Mutational analysis of an antibody Fv designed against a DUF3617 family protein

The target was a DUF3617 family protein from the Rhizobium/Agrobacterium group. The site comprised several strands and adjoining loops, presenting both hydrophobic and charged side chains.

Target sequence: MKCCLYTAIALTYLGITGAAFADETPFLQSLAGDWIGGGMMKRSTSSSPINLDCNFKTQASGEALSMKGTCRGMIVITRAVSASIKANGTQYAGTYIGPSGGISGLQGKRSGEAINLAVRWSRVINGDRSATMTIQRVDANAIRIRTVDKDPTSGQQVVTSEINLRRD

Starting Fv: VH: QVQLKESGPGILQPSQTLSLTCSFSGFSLSEELVQVSWIRQPSGKGLEWLAHINDFDEKSYNPSLKSRLKISKDTSNNQVFLKITSVDTADTATYYCVQISEGYWGQGTSVTVSS VL: DIVLTQSPGSLAVSLGQRATISCRASESLSKAFGKSMHWYQQKPGQPPKLLIYRASTRFSGIPDRFSGSGSRTDFTLTINPVEADDVATYYCQQQDGDIFTFGAGTKLEIK

The two are predicted to dock like this:
Amino acid sequence: MKCCLYTAIALTYLGITGAAFADETPFLQSLAGDWIGGGMMKRSTSSSPINLDCNFKTQASGEALSMKGTCRGMIVITRAVSASIKANGTQYAGTYIGPSGGISGLQGKRSGEAINLAVRWSRVINGDRSATMTIQRVDANAIRIRTVDKDPTSGQQVVTSEINLRRD
Amino acid sequence: QVQLKESGPGILQPSQTLSLTCSFSGFSLSEELVQVSWIRQPSGKGLEWLAHINDFDEKSYNPSLKSRLKISKDTSNNQVFLKITSVDTADTATYYCVQISEGYWGQGTSVTVSS
Amino acid sequence: DIVLTQSPGSLAVSLGQRATISCRASESLSKAFGKSMHWYQQKPGQPPKLLIYRASTRFSGIPDRFSGSGSRTDFTLTINPVEADDVATYYCQQQDGDIFTFGAGTKLEIK
């Protein structure tokens, strides 16, 4: 059966208040800095990729990470994006604000060197409001941000953006 | 084949409202990452940017003319519009619409504000 | 707001020589990633034609003798060698997000 909304997730932490906490602070601090790079994005799962050049500034404070970026594509296209995520143990929650100003939800967890996030878009994109986003620490000086969405016609998973950043 | 065609009144009187239309062919305003600007050029003079509408329908205007300008689009008819209120002879120019994100220019339309 | 100072206002160059056109912005473009400089050519009776975008990238179909350079506040269009077909007015254009500003233009003539 297609099942429950994420509305119950907040209640799952009531039983863990006395347990040892995972400390995400060192991992998040390792992502802080000024970053430059680029990659690609697609307008939709069926569109051709658009090459991007990007700058990001990231700030870590405790178990929170703030990411702000600007990307340029085509001749004159400039897009500002931001994300804010907060850890509670290994669980992450936050928001993504895209170029249109819509607020999308982020929720997930870290596994190894990657924070794996379910995305709930502010509106329907590629047939529904769902996608996945990965923030991966590739090494001490490299981060990859990748979004995967499902093609509504074929049902296949498509990388709709990938931004590779190096420390500036 | 992308084409942009400007149309307008040709001649109008001071204090009237100038209305310009840009008609697109070869692209749809609803299906492309399309951003449109209006740019004008008085005879023998330089280029002046007037207004811009991006693919999120956000509008931007030349600050010196902002109170007189309105840009809009009609996605269903594949058209972008510019209105300039309270015209005078300084508004006499060739007016261009430009699909600026990919560099497509219209041929321009001549507008004369006769005294 | 942004002021672009384009120099010289006119320029006469012999065929085969180098032409250099300068554009100075009142605010640094390197402070914000959303700012860019573009260059256009306009021949009489024609709409402008994009030559260079983002300071140094040639637009499709533009020959290698056109090049752009510069950063922060100082930008240069170089035509080398100048050919007869290059007689035109050249404009720089600053982009700041969705706001655009043109320079006053530089008229290129052949001696």
């Amino acid at each position: 059966m297609k099942c429950c909304l994420y509305t119950a997730i907040a209640l799952t932490y009531l039983g863990i208040t006395g347990a040892a906490f995972a400390d995400e602070t060192p991992f998040l601090q390792s992502l802080a800095g000024d970053w430059i790079g680029g990659g690609m994005m697609k307008r939709s799962t069926s569109s051709s990729p658009i090459n991007l050049d990007c700058n990001f500034k990231t700030q870590a404070s405790g178990e929170a990470l703030s990411m702000k970026g600007t990307c340029r594509g085509m001749i004159v296209i400039t897009r500002a994006v931001s994300a804010s995520i907060k850890a509670n143990g290994t669980q992450y929650a936050g928001t993504y604000i895209g170029p249109s100003g819509g607020i999308s939800g982020l929720q997930g967890k870290r596994s190894g060197e990657a924070i794996n996030l379910a995305v709930r878009w502010s509106r329907v994109i590629n047939g529904d409001r769902s996608a996945t986003m990965t923030i991966q620490r590739v090494d001490a000086n490299a981060i990859r941000i990748r979004t995967v969405d499902k093609d509504p016609t074929s049902g296949q998973q498509v990388v709709t953006s990938e931004i590779n950043l190096r420390r500036d | 084949q992308v084409q942009l065609k400007e149309s307008g009144p040709g001649i109008l009187q001071p204090s009237q409202t100038l209305s310009l239309t840009c008609s697109f062919s070869g692209f749809s305003l609803s299906e492309e990452l399309v951003q449109v600007s209006w740019i004008r050029q008085p005879s023998g003079k330089g280029l002046e940017w007037l207004a811009h509408i991006n693919d999120f329908d956000e509008k931007s205007y030349n600050p010196s003319l902002k109170s007189r300008l309105k840009i809009s689009k009609d996605t269903s008819n594949n058209q972008v519009f510019l209105k300039i209120t309270s015209v005078d002879t300084a508004d006499t120019a060739t007016y261009y619409c430009v699909q600026i994100s990919e560099g497509y220019w219209g041929q321009g339309t001549s507008v004369t504000v006769s005294s | 707001d942004i002021v672009l100072t384009q120099s010289p206002g006119s320029l006469a160059v012999s065929l085969g020589q180098r032409a250099t056109i300068s554009c100075r912005a009142s605010e640094s473009l390197s402070k914000a990633f959303g700012k860019s400089m573009h260059w256009y050519q306009q021949k009489p009776g024609q709409p402008p034609k994009l030559l260079i975008y983002r300071a140094s990238t040639r637009f499709s179909g533009i020959p290698d003798r056109f090049s752009g350079s510069g950063s922060r506040t100082d930008f240069t269009l170089t035509i080398n060698p100048v050919e007869a077909d290059d007689v035109a007015t050249y404009y720089c254009q600053q982009q700041d997000g969705d706001i655009f500003t043109f320079g006053a233009g530089t008229k290129l003539e052949i001696k």

All structures and changes in binding were predicted computationally, and none was measured in the laboratory. Heavy- and light-chain residues carry the prefixes H: and L:, and unprefixed residues belong to the target. Numbering runs sequentially along each chain and follows no antibody scheme.

In the starting model, both chains gathered around the hydrophobic stretch from Met74 to Ile77, while H:Asp55 formed a salt bridge with Arg79 and L:Arg54 formed another with Asp53. Each variant was built on and compared with the best design so far, termed the baseline.

(1) H:I100Q replaced a CDR-H3 isoleucine that lay against Val76. Predicted binding to the target improved, and the variant became the baseline. H:Gln100 kept the Val76 contact, and H:Gln35 gained one. Lacking isoleucine's branch near the backbone, glutamine may have let these side chains fit together more closely.

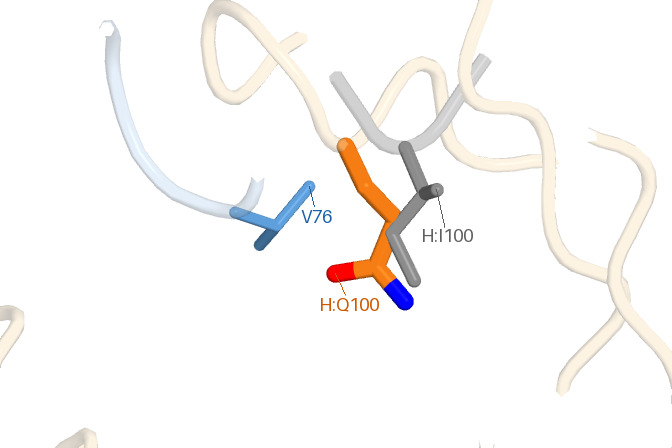
H:I100Q beside Val76, with the old side chain in gray, the new one in orange and the target in blue. Throughout, dashed lines are the polar contacts of just the one model drawn; the text counts only contacts that most of the models share.

(2) H:S101G removed a CDR-H3 side chain touching Met74 and Ile77, and L:Q95E charged a CDR-L3 residue that contacted Val76 and hydrogen-bonded to its backbone. With these mutations, the modelled complex seemed more loosely bound, and the baseline stood. No reliable pose emerged. Glutamate ordinarily cannot donate a hydrogen bond and glycine loosens a loop, so either might have contributed.

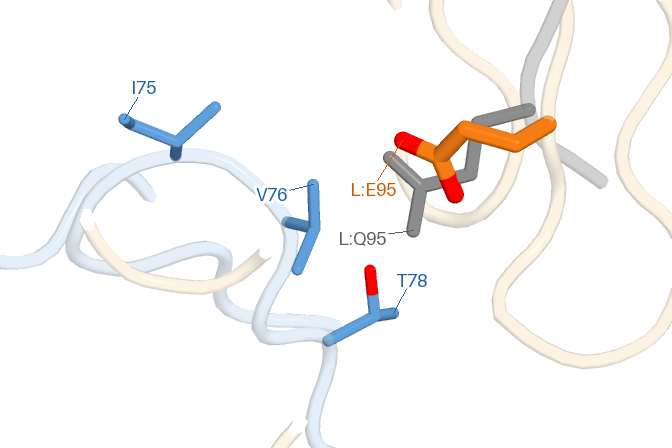
L:Q95E near Ile75, Val76 and Thr78, with the variant superimposed on the baseline pose.

(3) H:E31Y altered a CDR-H1 residue with no persistent target contact, while H:Q100F replaced the glutamine against Val76. The predicted consequence was greatly weakened binding, and neither was kept. The Fv could not be placed with confidence, although a rigid ring may have been too bulky beside Val76.

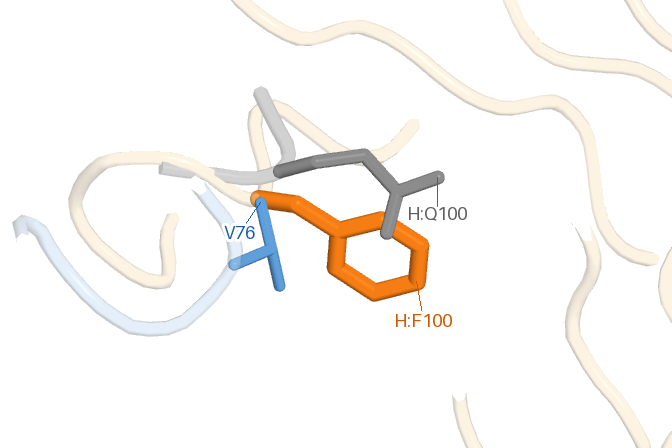
H:Q100F shown with Val76.

(4) H:L33F enlarged a CDR-H1 residue touching Arg43, Ile50, Met74 and Ile77, and H:F56L shrank a CDR-H2 residue touching Arg79, Pro99 and Ser100. Per the model, the pair enhanced recognition of the target, and both were carried forward. H:Phe33 left Arg43 but added Met41, Arg79 and Pro99, whereas H:Leu56 retained only Arg79. H:Glu32 gained hydrogen bonds with Arg43 and Ser100, and L:Ser36 lost its bond to Arg72. Relocating the aromatic bulk may have seated CDR-H1 better, though neither mutation was tested alone.

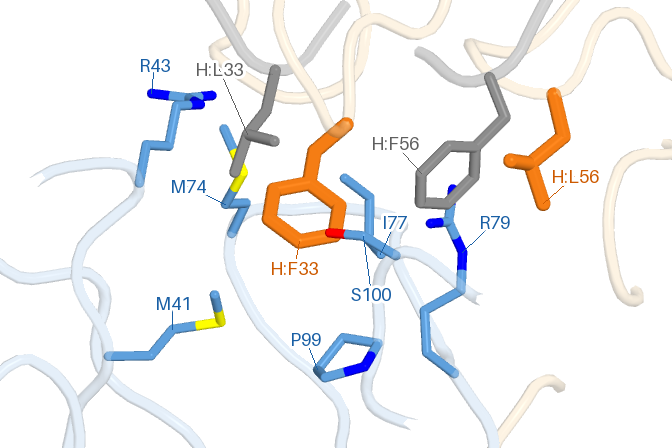
H:L33F and H:F56L among Met41, Arg43, Met74, Ile77, Arg79, Pro99 and Ser100.

(5) H:Q35A truncated a CDR-H1 residue resting on Val76 and Ile77, and L:I99V trimmed a CDR-L3 residue without stable target contact. Together they made for a better predicted binder, which became the baseline. H:Ala35 only grazed Val76 and Ile77, and L:Val99 remained unengaged. H:Phe33 reached Arg43 and L:Phe33 reached Ile36, while a salt bridge between H:Glu102 and Arg43 disappeared. Removing a polar group beside the hydrophobic stretch could have helped, but the two effects were not separated.

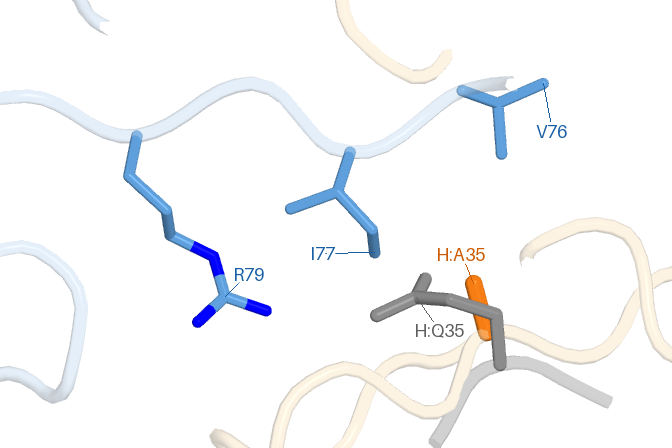
H:Q35A near Val76, Ile77 and Arg79.

(6) H:A35Q restored glutamine where alanine had skimmed Val76 and Ile77, and H:Q100S shortened the side chain lying on Val76. Computed binding after these mutations was reduced, so the baseline was retained. H:Gln35 contacted only Ile77, and H:Ser100 scarcely reached Ile75 and Val76. Poorer coverage of Val76 and the return of the larger polar residue were both plausible causes.

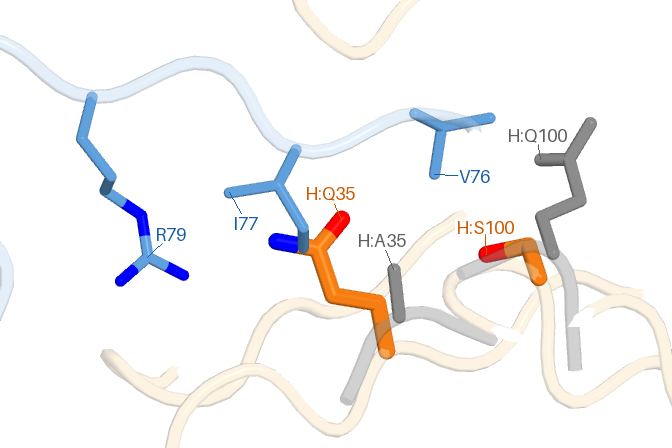
H:A35Q and H:Q100S with Val76, Ile77 and Arg79.

(7) L:R54H replaced the CDR-L2 arginine that paired with Asp53, lay against Gly73 and the like-charged Arg72, and hydrogen-bonded to the Gly73 and Met74 backbone. L:F100L removed a CDR-L3 ring from Val76. With both, the modelled complex appeared less tightly bound, and the variant was dropped. L:His54 hydrogen-bonded to Asp53 and the Met74 backbone, and L:Leu100 still touched Val76. H:Phe33 shifted its contacts, and H:Ser101 lost a backbone hydrogen bond with Ile75. Losing the salt bridge or the ring may have outweighed any relief of repulsion from Arg72.

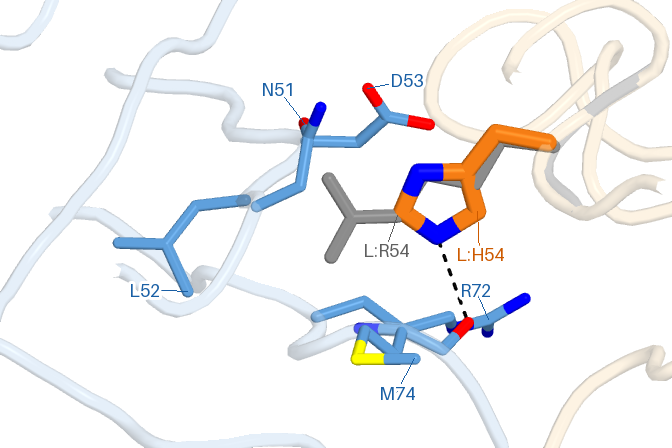
L:R54H near Asp53, Arg72 and Met74, with the baseline binder superimposed on the variant's pose.

(8) H:S101W replaced the serine that touched Met74 and Ile77 and shared a backbone hydrogen bond with Ile75. L:S36V changed a CDR-L1 residue in marginal contact with Arg72. The computed consequence was much weaker binding, and both were discarded. No dependable pose was obtained, so crowding of the hydrophobic stretch by tryptophan remained a conjecture.

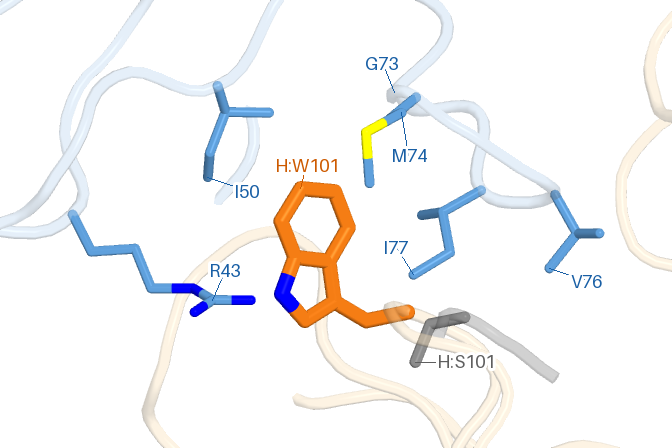
H:S101W with Arg43, Ile50, Gly73, Met74, Val76 and Ile77.

(9) L:A32S in CDR-L1 and L:D98N in CDR-L3 altered two residues without lasting target contacts. According to the model, they enhanced recognition, and both entered the baseline. Neither new residue engaged the target, and the backbone bond between H:Ser101 and Ile75 was lost. The contacts did not explain the gain.

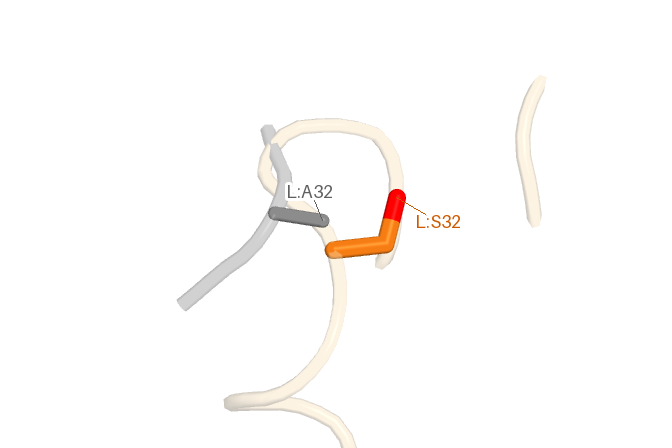
L:A32S, with no target residue near enough to be drawn.

(10) L:F33L replaced a CDR-L1 ring spanning Ile36, Asp53, Cys54, Asn55, Thr70 and Arg72, and L:F59V replaced a CDR-L2 ring on Ile75. The pair made for a worse predicted binder and was not retained. L:Leu33 gained a backbone hydrogen bond to Arg72 but lost Ile36, and L:Val59 no longer held Ile75. H:Phe33 exchanged Arg43 for Leu52 and Gly73. The smaller side chains probably buried less hydrophobic surface.

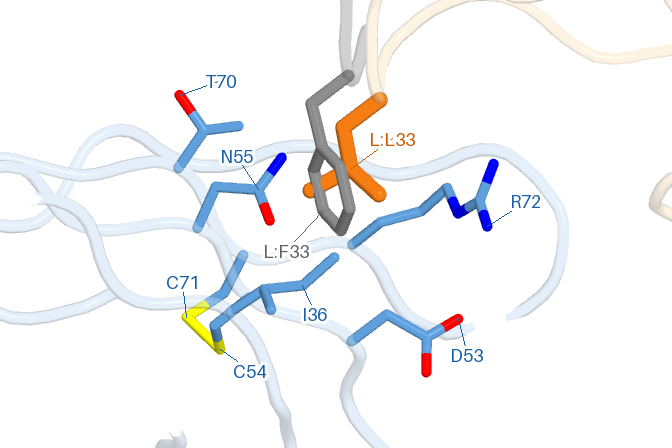
L:F33L among Ile36, Asp53, Cys54, Asn55, Thr70 and Arg72.

(11) H:F33L reverted the ring touching Met41, Arg43, Ile50, Ile77, Arg79 and Pro99, while L:Y53R replaced a framework tyrosine on Ile75. Predicted binding afterwards was essentially unchanged, and the baseline stood. H:Leu33 lost Ile50 and Ile77 but reached Met74, and L:Arg53 still lay on Ile75. H:Glu31 and H:Glu102 formed salt bridges with Arg43, and H:Ser101 regained its bond with Ile75, perhaps offsetting the lost packing.

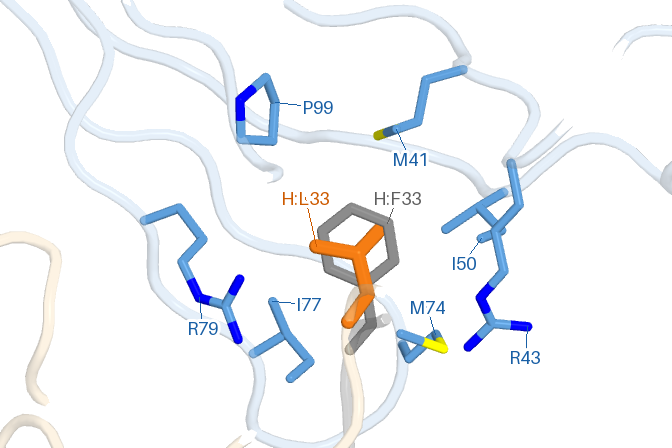
H:F33L among Met41, Arg43, Ile50, Met74, Ile77, Arg79 and Pro99.

(12) H:L56D put an acid in place of the leucine against Arg79, and L:N98D reverted a residue with no regular target contact. With these mutations, the modelled complex seemed far more loosely bound, and neither was adopted. Neither aspartate made a stable target contact, despite the positive charge of Arg79. Lost nonpolar packing, repulsion from neighbouring H:Asp55 or the restored light-chain charge could each have played a part.

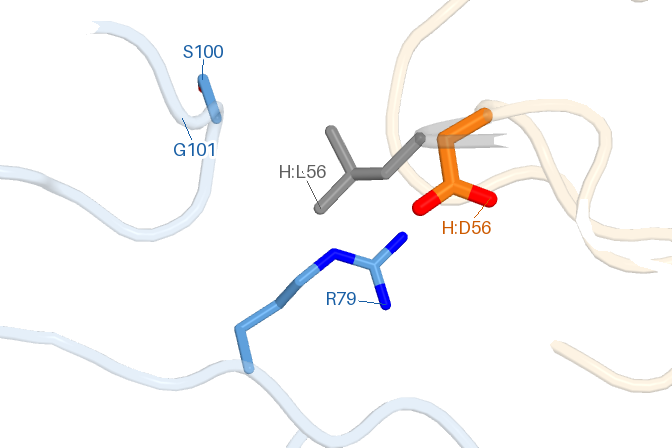
H:L56D near Arg79, Ser100 and Gly101.

(13) H:S101D alone replaced the serine against Met74 and Ile77. The predicted consequence was weakened binding, and serine was kept. H:Asp101 hydrogen-bonded to the backbone of Ile75, Val76 and Ile77, and L:Ser36 bonded to Arg72, but H:Glu102 lost Met74 and L:Phe33 lost Thr70. Stripping water from a carboxylate in hydrophobic surroundings may have cost more than the new bonds returned.

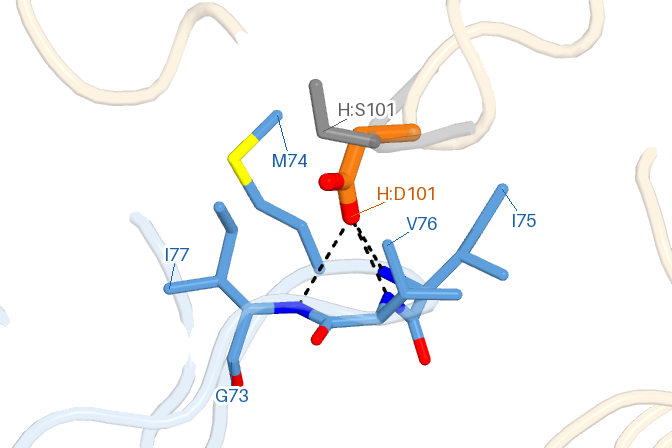
H:S101D beside the target segment from Gly73 to Ile77.

(14) H:D55W replaced the CDR-H2 aspartate paired with Arg79, and H:G103R enlarged a CDR-H3 glycine that just brushed Ile75. Per the model, they severely impaired recognition, and the baseline remained. H:Trp55 lay against Arg79 and Ser100, H:Arg103 met Ile75 and Val76, and H:Glu58 took up a salt bridge with Arg79. However, H:Ser101 lost Ile77 and H:Phe33 traded Arg43 for Leu52 and Gly73, suggesting that the added bulk had disturbed the fit as well as removing the original ion pair.

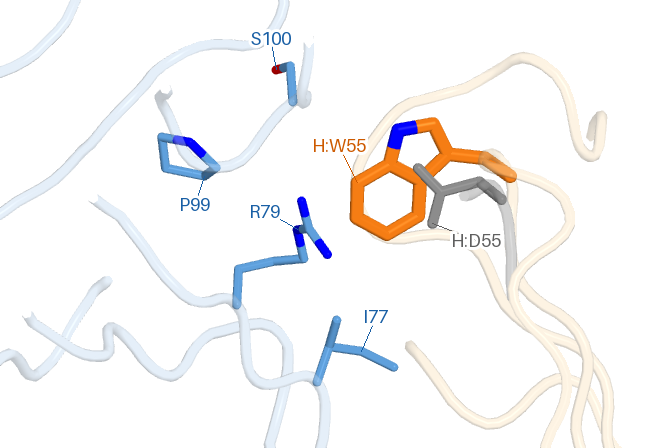
H:D55W with Ile77, Arg79, Pro99 and Ser100.

The best design was variant 9, which was predicted to bind far better than the starting Fv and had a confidently modelled interface. It carried H:L33F, H:Q35A, H:F56L, H:I100Q, L:A32S, L:D98N and L:I99V.

Final Fv: VH: QVQLKESGPGILQPSQTLSLTCSFSGFSLSEEFVAVSWIRQPSGKGLEWLAHINDLDEKSYNPSLKSRLKISKDTSNNQVFLKITSVDTADTATYYCVQQSEGYWGQGTSVTVSS VL: DIVLTQSPGSLAVSLGQRATISCRASESLSKSFGKSMHWYQQKPGQPPKLLIYRASTRFSGIPDRFSGSGSRTDFTLTINPVEADDVATYYCQQQDGNVFTFGAGTKLEIK

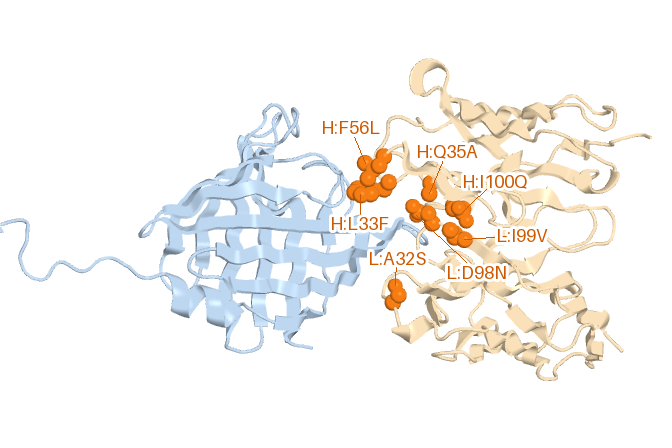
The final complex, with the target in pale blue, the binder in pale orange and side chains differing from the start as orange spheres.

Overall, the predictions favored a binder that enclosed Met74 to Ile77 without crowding them. Ile75 was covered by nonpolar and aromatic side chains (L:Leu50, L:Tyr53 and L:Phe59), and Val76 by L:Phe100, L:His38 and two neutral amides, H:Gln100 and the hydrogen-bonding L:Gln95. Small, uncharged residues suited H:35 and H:101. On the flanks, the favored design placed L:Phe33 across the strands and a hydrophobic H:33 near Met41 and Pro99, where leucine was tolerated in one combination. Acidic H:Glu32 and H:Asp55 met Arg123 and Arg79, respectively, with H:Leu56 also against Arg79, and arginine was retained at L:54.

Only the preferences for glutamine over isoleucine at H:100 and serine over aspartate at H:101 rested on single mutations. With that limit, the predictions argued against large side chains at H:55, H:101 and H:103, a ring or a very short residue at H:100, glycine at H:101, acids at H:56, H:101 and L:95, and smaller replacements for the light-chain phenylalanines. Additional contacts did not by themselves improve predicted binding.